A proline sits exposed on a helix of our target, a winged helix-turn-helix transcriptional regulator from Bifidobacterium. Its nonpolar ring lies among serines, with a pair of arginines on strands farther across the site. Our binder is a 112-residue nanobody that meets this surface mainly through its CDR loops. Every structure and outcome here is computed rather than measured.

The target: MRKTVIRRGEPPIISEILSALSDPTRREILESLRERSMSAGEISSMLQMKPSAVSYHLSYLYDSGLICRMRQENRLIYRLNLTAIDELIVYFVNLSKNDGTQSHDFSEKKE

The starting nanobody: EVQLVESGGGLVQAGGSLRLSCVASGITISGDMLAWYRQPPGNERDWVATIADDITDYADSVKGRFTVSRDNAKNTLYLQMNSLEPEDTATYYCWDLDYDIWGQGTLVTVSS

The predicted pose of the binder on its target:
Amino acid sequence: MRKTVIRRGEPPIISEILSALSDPTRREILESLRERSMSAGEISSMLQMKPSAVSYHLSYLYDSGLICRMRQENRLIYRLNLTAIDELIVYFVNLSKNDGTQSHDFSEKKE
Amino acid sequence: EVQLVESGGGLVQAGGSLRLSCVASGITISGDMLAWYRQPPGNERDWVATIADDITDYADSVKGRFTVSRDNAKNTLYLQMNSLEPEDTATYYCWDLDYDIWGQGTLVTVSS
């Protein structure tokens, strides 16, 4: 149990990712970035979203680790962080492995 | 070379009006997210207004008094400031968020 070990801390990374995903506006931004990388102005224009909201949500997504920010010819360009997406996929896959093994244990995890 | 240069600041009496300009060179601001911030003497920079395309947003303290706009043909961002109050005294900066470039600032002083 200890886990689980986690832990000690775990980094709070999964909870930050899940919190970031709870907002439909942030999900819309993420879906747009799946198609191509974009600047803040391009995101605001494409989604017809208030600029201050775009700036706020991009900062939130960046801090959660779900998006990366890079400078391309002096412009700040955002794109998905596929490593963070893969970690989320692994998290859910691990949860799903309990459906038939409730009476057990996690064989585990040491795993 | 990318540069933003603000102008139009100065001394104005309370109740007056002033229009600030921010001229960009080395880039085309069309399509960028652009903002005005201000820094009162001895304080941190505060957000004033943001524009992307035709969508604008304002801090509560300036709503109804300030209008942000741009002229893409002149590659210039504007801030029209009406009904000025002494609390509006600050150095005003333009920021192109897509390039993360700030201007040097222009000082606005509102006297009572």

Numbering runs sequentially along each chain, without an antibody scheme. Each step mutates the incumbent, the best design so far.

True or false: I55F+Y99N boosts predicted affinity? The binder's Ile55, in CDR2, rests against target Gln48, Met49 and Pro51, while its Tyr99, in CDR3, contacts target Arg71, Asn74 and Arg75. False; predicted affinity drops sharply, and the starting design stays. No reliable binding arrangement emerges, so there are no new contacts to read, and neither mutation can be blamed alone.

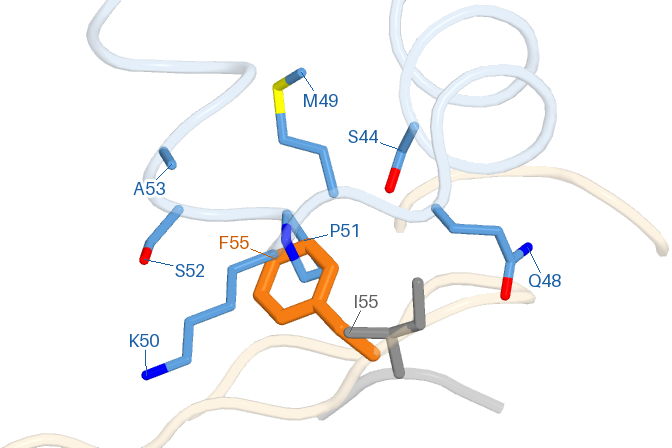
I55F laid onto the incumbent's pose near target Gln48, Met49 and Pro51, with the old side chain gray, the new one orange and target residues blue. Each close-up shows one of several predicted models, with close polar atoms joined by dashes; some don't hold up in repeat predictions, and the text doesn't count them.

Does D98I give the target a stronger partner? Asp98, in CDR3, hydrogen-bonds to target Ser39 and the Gly41 backbone, forms a salt bridge with Arg75 and pairs backbones with Leu76. No, a far weaker one is predicted, with no trustworthy placement. Isoleucine's side chain offers neither charge nor hydrogen bonds, which probably leaves this polar patch unsatisfied.

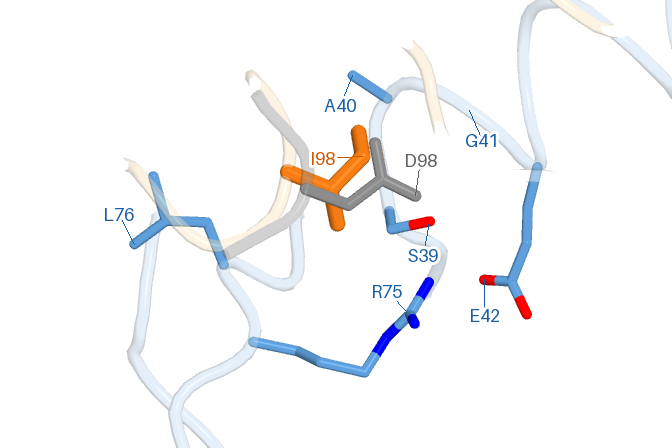
D98I laid onto the incumbent's pose, beside target Ser39, Gly41 and Arg75.

Weaker or stronger: the binder with T50Q? Thr50, in CDR2, simply leans on target Pro51. Much stronger, by prediction, and this becomes the incumbent. Gln50 lies against target Pro51 and Ser52 and hydrogen-bonds to Ser55 and the Pro51 backbone. Its longer polar reach may help, though the gain could also come from removing threonine's branched shape.

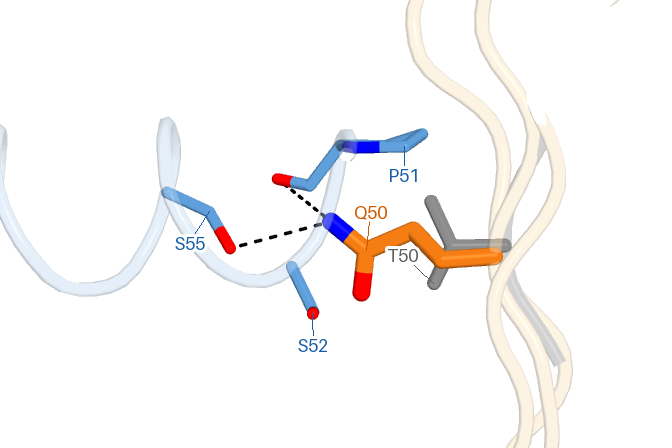
T50Q with target Pro51, Ser52 and Ser55.

Is D98V predicted to improve on the incumbent? The binder's Asp98 still bonds to target Ser39, Gly41, Arg75 and Leu76. No, it is a long way backward, and the complex cannot be modelled with confidence. Valine is close to aspartate in size, so the missing carboxylate is a likelier cause than bulk.

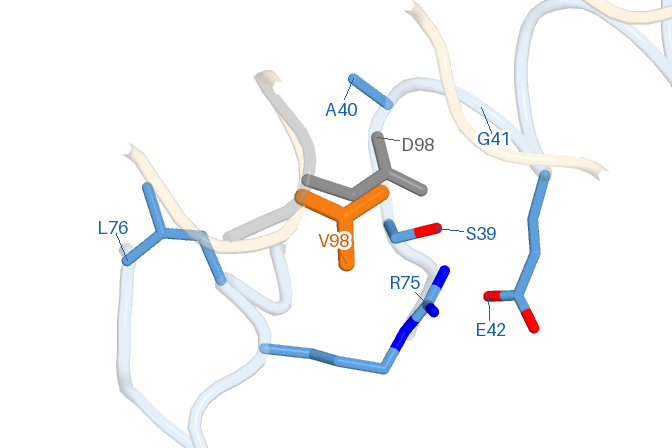
D98V overlaid on the incumbent's pose, near target Ser39, Arg75 and Leu76.

Is D98T a gain or a loss for binding? It replaces the same binder aspartate, between target Ser39, Gly41 and Arg75, with a small polar residue. Seemingly a heavy loss, as computed, with no dependable pose. A neutral hydroxyl apparently cannot substitute for a charged group that accepts hydrogen bonds while pairing with arginine.

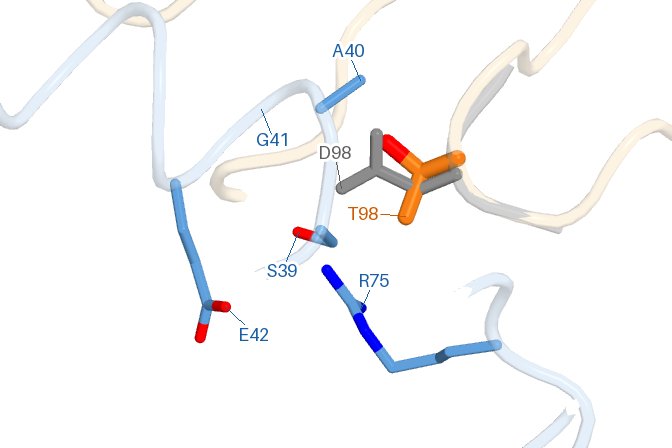
D98T overlaid on the incumbent's pose, near target Ser39, Gly41 and Arg75.

True or false: D32S+Q50T raises predicted affinity? Asp32, in CDR1, forms a salt bridge with target Arg75, and the binder's Gln50 engages target Pro51, Ser52 and Ser55. False; predicted affinity goes down. Ser32 only grazes target Gly41, and Thr50 keeps just the Pro51 contact. Undoing the earlier gain at position 50 is a plausible cause, although the pair leaves serine's effect unknown.

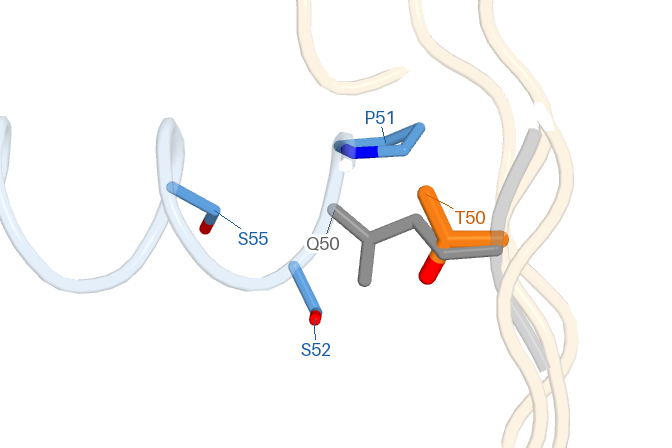
Q50T beside target Pro51, Ser52 and Ser55.

Would D98L+Y99S make a stronger partner? These CDR3 neighbors both contact target Arg75, with Asp98 also reaching target Ser39, Gly41 and Leu76, and Tyr99 reaching Arg71 and Asn74. No, the prediction is a much weaker one, without a credible docked structure. Losing the aspartate could be enough, but the serine may add to the damage.

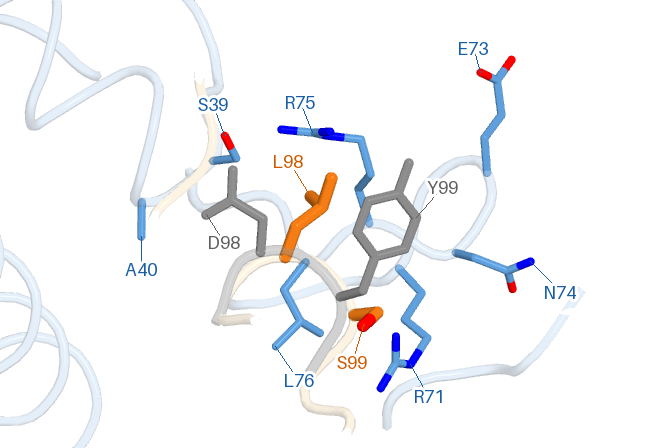
D98L+Y99S laid onto the incumbent's pose, with target Ser39, Arg71, Asn74 and Arg75.

Weaker or stronger with Y99N alone? The binder's Tyr99 lies against target Asn74 and Arg75, and its backbone bonds to Arg71. Neither, in the prediction, so the incumbent stays. Asn99 retains only Asn74, and the nanobody shifts. Its Ile27 now meets target Asn74, its Tyr37 bonds to the target's Ser52 backbone, its Met33 trades target Ala40 and Val54 for Gly41, and its Trp47 leaves Ser52. The gains may offset the losses.

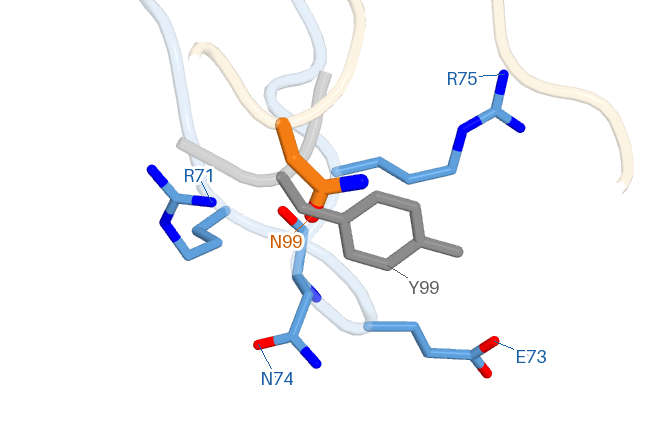
Y99N with target Arg71, Asn74 and Arg75.

Should we expect an improvement from D32W? The binder's Asp32 pairs its charge with target Arg75. No, a large predicted setback, with no convincing pose. Tryptophan removes that charge and adds a bulky ring system, and the bulk may be more than this part of CDR1 can accommodate.

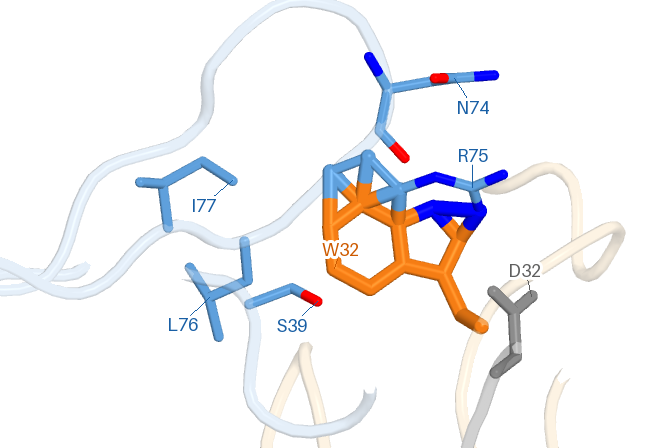
D32W near target Ser39, Asn74 and Arg75.

Gain or loss: D53N? Asp53, in CDR2, hydrogen-bonds to target Ser45. Seemingly a wash for predicted binding, and the mutation is not kept. Asn53 preserves the bond and also nestles against that serine. An amide can partner a hydroxyl much as a carboxylate can, so charge appears unnecessary here.

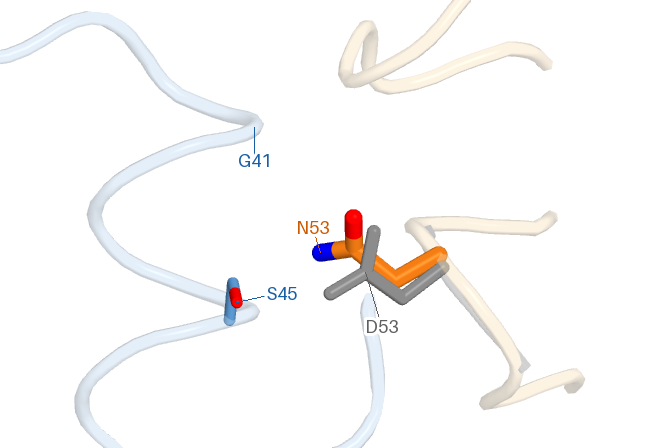
D53N with target Gly41 and Ser45.

True or false: I55A increases predicted affinity? The binder's Ile55 covers target Gln48, Met49 and Pro51. False; computed affinity stays about level, and isoleucine remains. Ala55 reaches only Pro51, which suggests that the larger side chain's other contacts contribute little.

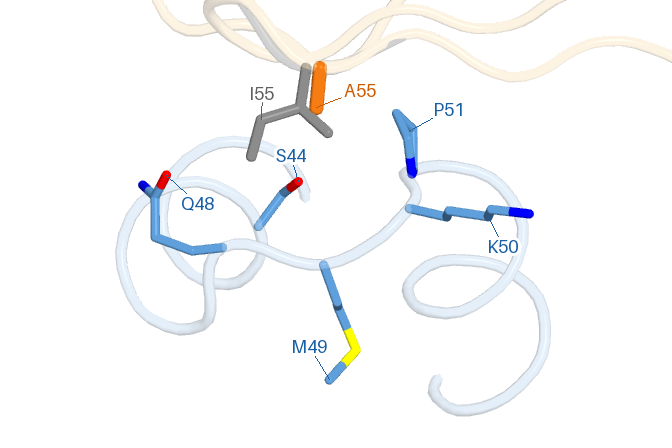
I55A beside target Gln48, Met49 and Pro51.

Does the target get a stronger partner from Y99F+D100P? In CDR3, Tyr99 contacts target Arg71, Asn74 and Arg75, while Asp100 forms a salt bridge with target Arg71 and touches Leu76. No, a far weaker one is expected, and its placement is uncertain. Proline removes a charge and constrains the backbone, making it the likelier culprit, but neither mutation is tested separately.

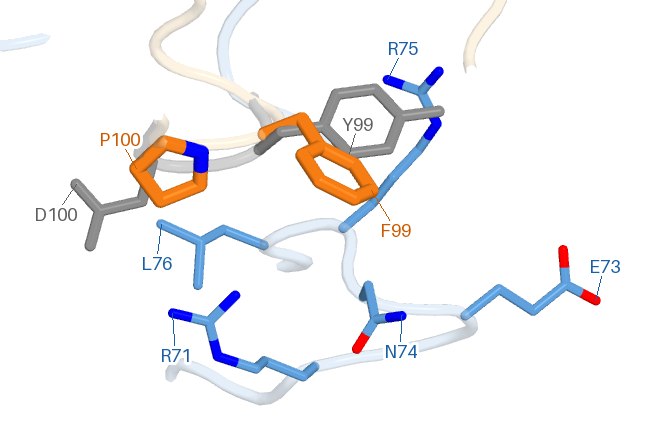
Y99F+D100P with target Arg71, Asn74, Arg75 and Leu76.

Is the binder weaker or stronger with L97F? Leu97, in CDR3, only brushes target Ser55 and Leu76. Weaker, as modelled. Phe97 makes fuller contact, settling against target Ala40 and Ser55, so the contacts do not explain the loss. Touching more of the target does not guarantee a better design.

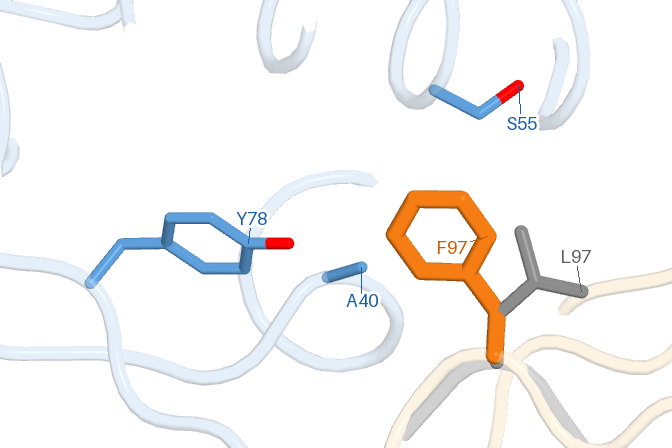
L97F among target Ala40, Ser55 and Tyr78.

Is Q50S a predicted improvement? The binder's Gln50 sits against target Pro51 and Ser52, bonding to Ser55 and the Pro51 backbone. No, it comes out roughly equal, and glutamine stays. Ser50 touches only Pro51, just as threonine did, so glutamine's hydrogen bonds cannot be the whole explanation for its advantage. Perhaps threonine's branch next to the backbone, which both alternatives lack, fits poorly here.

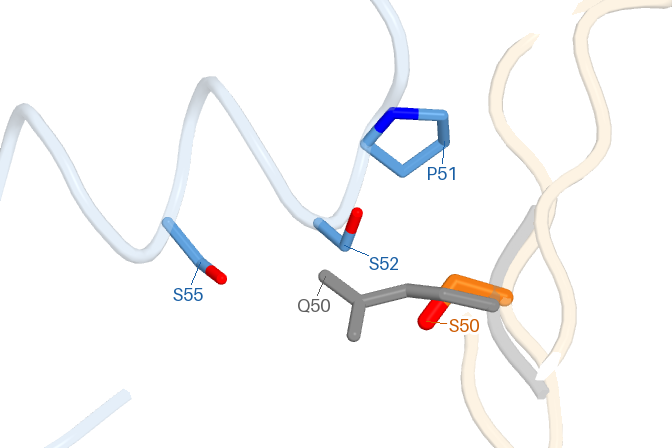
Q50S with target Pro51, Ser52 and Ser55.

Does I51Y+D98E amount to a gain or a loss? Ile51, in CDR2, hardly reaches target Pro51, whereas the binder's Asp98 bonds to target Ser39, Gly41, Arg75 and Leu76. Seemingly a large loss, with no reliable complex predicted. Glutamate keeps the charge but may carry it too far out, and the bulky tyrosine could disturb CDR2 as well.

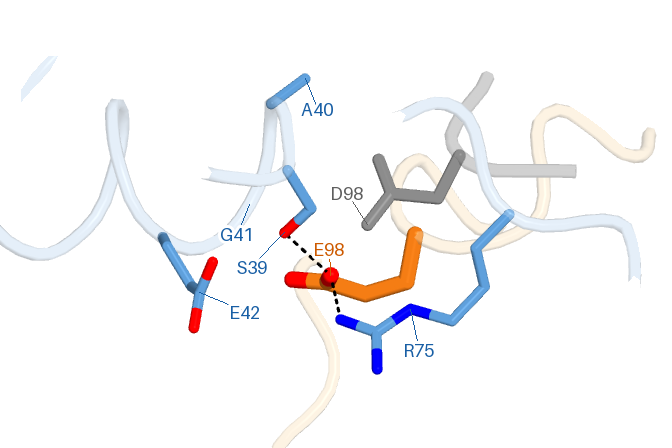
D98E laid onto the incumbent's pose, near target Ser39, Gly41 and Arg75.

True or false: D98E+Y99L lifts predicted affinity? The binder's Asp98 holds that same polar network, and its Tyr99 contacts target Arg71, Asn74 and Arg75. False; modelled affinity falls. Leu99 preserves the tyrosine's contacts, and Glu98 keeps the bonds to the target's Gly41 and Leu76 backbones but loses Ser39 and the Arg75 salt bridge. Elsewhere, the binder's Thr28 backbone bonds to Arg75, and its Gln50 slips off target Ser52. This points to the acid's length mattering, though leucine may share the blame.

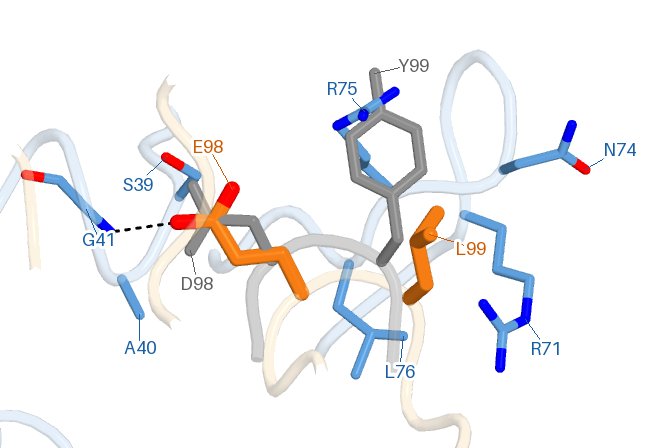
D98E+Y99L with target Ser39, Gly41, Arg71 and Arg75.

Will D32S+M33N give the target a stronger partner? In CDR1, Asp32 pairs with target Arg75, and Met33 lies across target Ala40, Pro51 and Val54. Yes, a stronger one is predicted, and both mutations join the incumbent. Ser32 gives up the salt bridge and merely skims target Gly41. Asn33 keeps target Ala40 and Pro51, drops Val54, and hydrogen-bonds to Ser44 and the Pro51 backbone. The binder's Asp57 also gains a salt bridge with target Lys50, and its Asp98 now touches target Ala40. An amide plausibly suits these polar groups better than methionine does, but neither mutation can take sole credit.

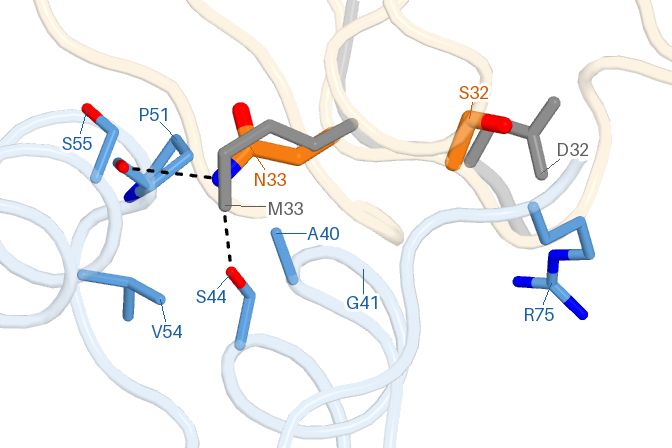
D32S+M33N with target Ala40, Gly41, Ser44, Pro51 and Arg75.

Weaker or stronger: the binder with N33G+Y99N? Its Asn33 touches target Ala40 and bonds to Ser44 and Pro51, while its Tyr99 meets target Arg71, Asn74 and Arg75. Much weaker, by prediction, with no well-defined pose. Y99N alone was tolerated in an earlier incumbent, so suspicion falls on glycine, which removes the amide and may loosen CDR1. The combination could also be responsible.

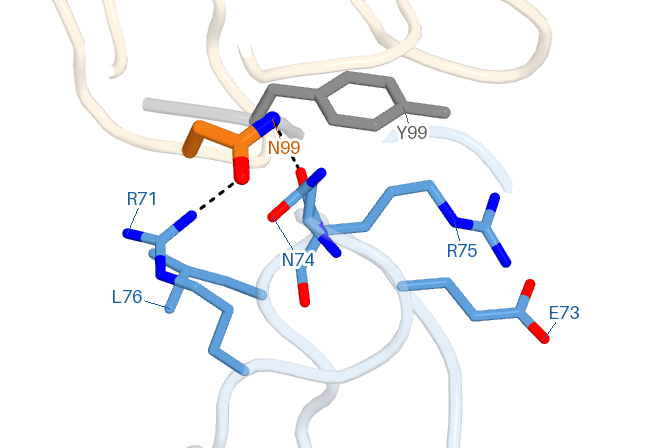
Y99N beside target Arg71, Asn74 and Arg75.

The best design overall carries D32S+M33N+T50Q. It is predicted to bind far better than the starting nanobody, with moderate confidence in the modelled interface.

Its sequence: EVQLVESGGGLVQAGGSLRLSCVASGITISGSNLAWYRQPPGNERDWVAQIADDITDYADSVKGRFTVSRDNAKNTLYLQMNSLEPEDTATYYCWDLDYDIWGQGTLVTVSS

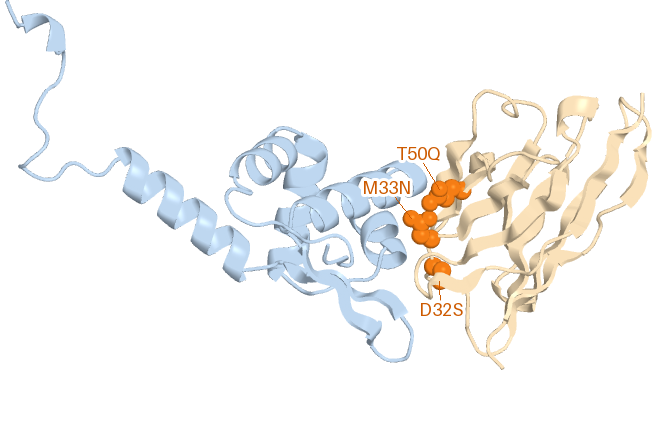
The final complex, with the target pale blue, the binder pale orange and side chains that differ from the start as orange spheres.

So what does this target want? Above all, the predictions favor aspartate at binder position 98, where a short acidic side chain links target Ser39, Gly41 and Arg75. Every variant replacing it fares worse, including both that pair glutamate with another mutation. Around target Pro51, they favor polar side chains that can also rest against the proline: glutamine or serine at binder position 50, and asparagine at 33 together with serine at 32. The binder's Asp57 and Asp100 supply salt bridges to target Lys50 and Arg71, although neither is tested alone.

There is more freedom at binder positions 53, 55 and 99, where asparagine, alanine and asparagine, respectively, each leave predicted binding about level. The predictions argue against threonine at 50, tryptophan at 32 and phenylalanine at 97. On the less direct evidence of paired mutations, they also discourage glycine at 33 and proline at 100.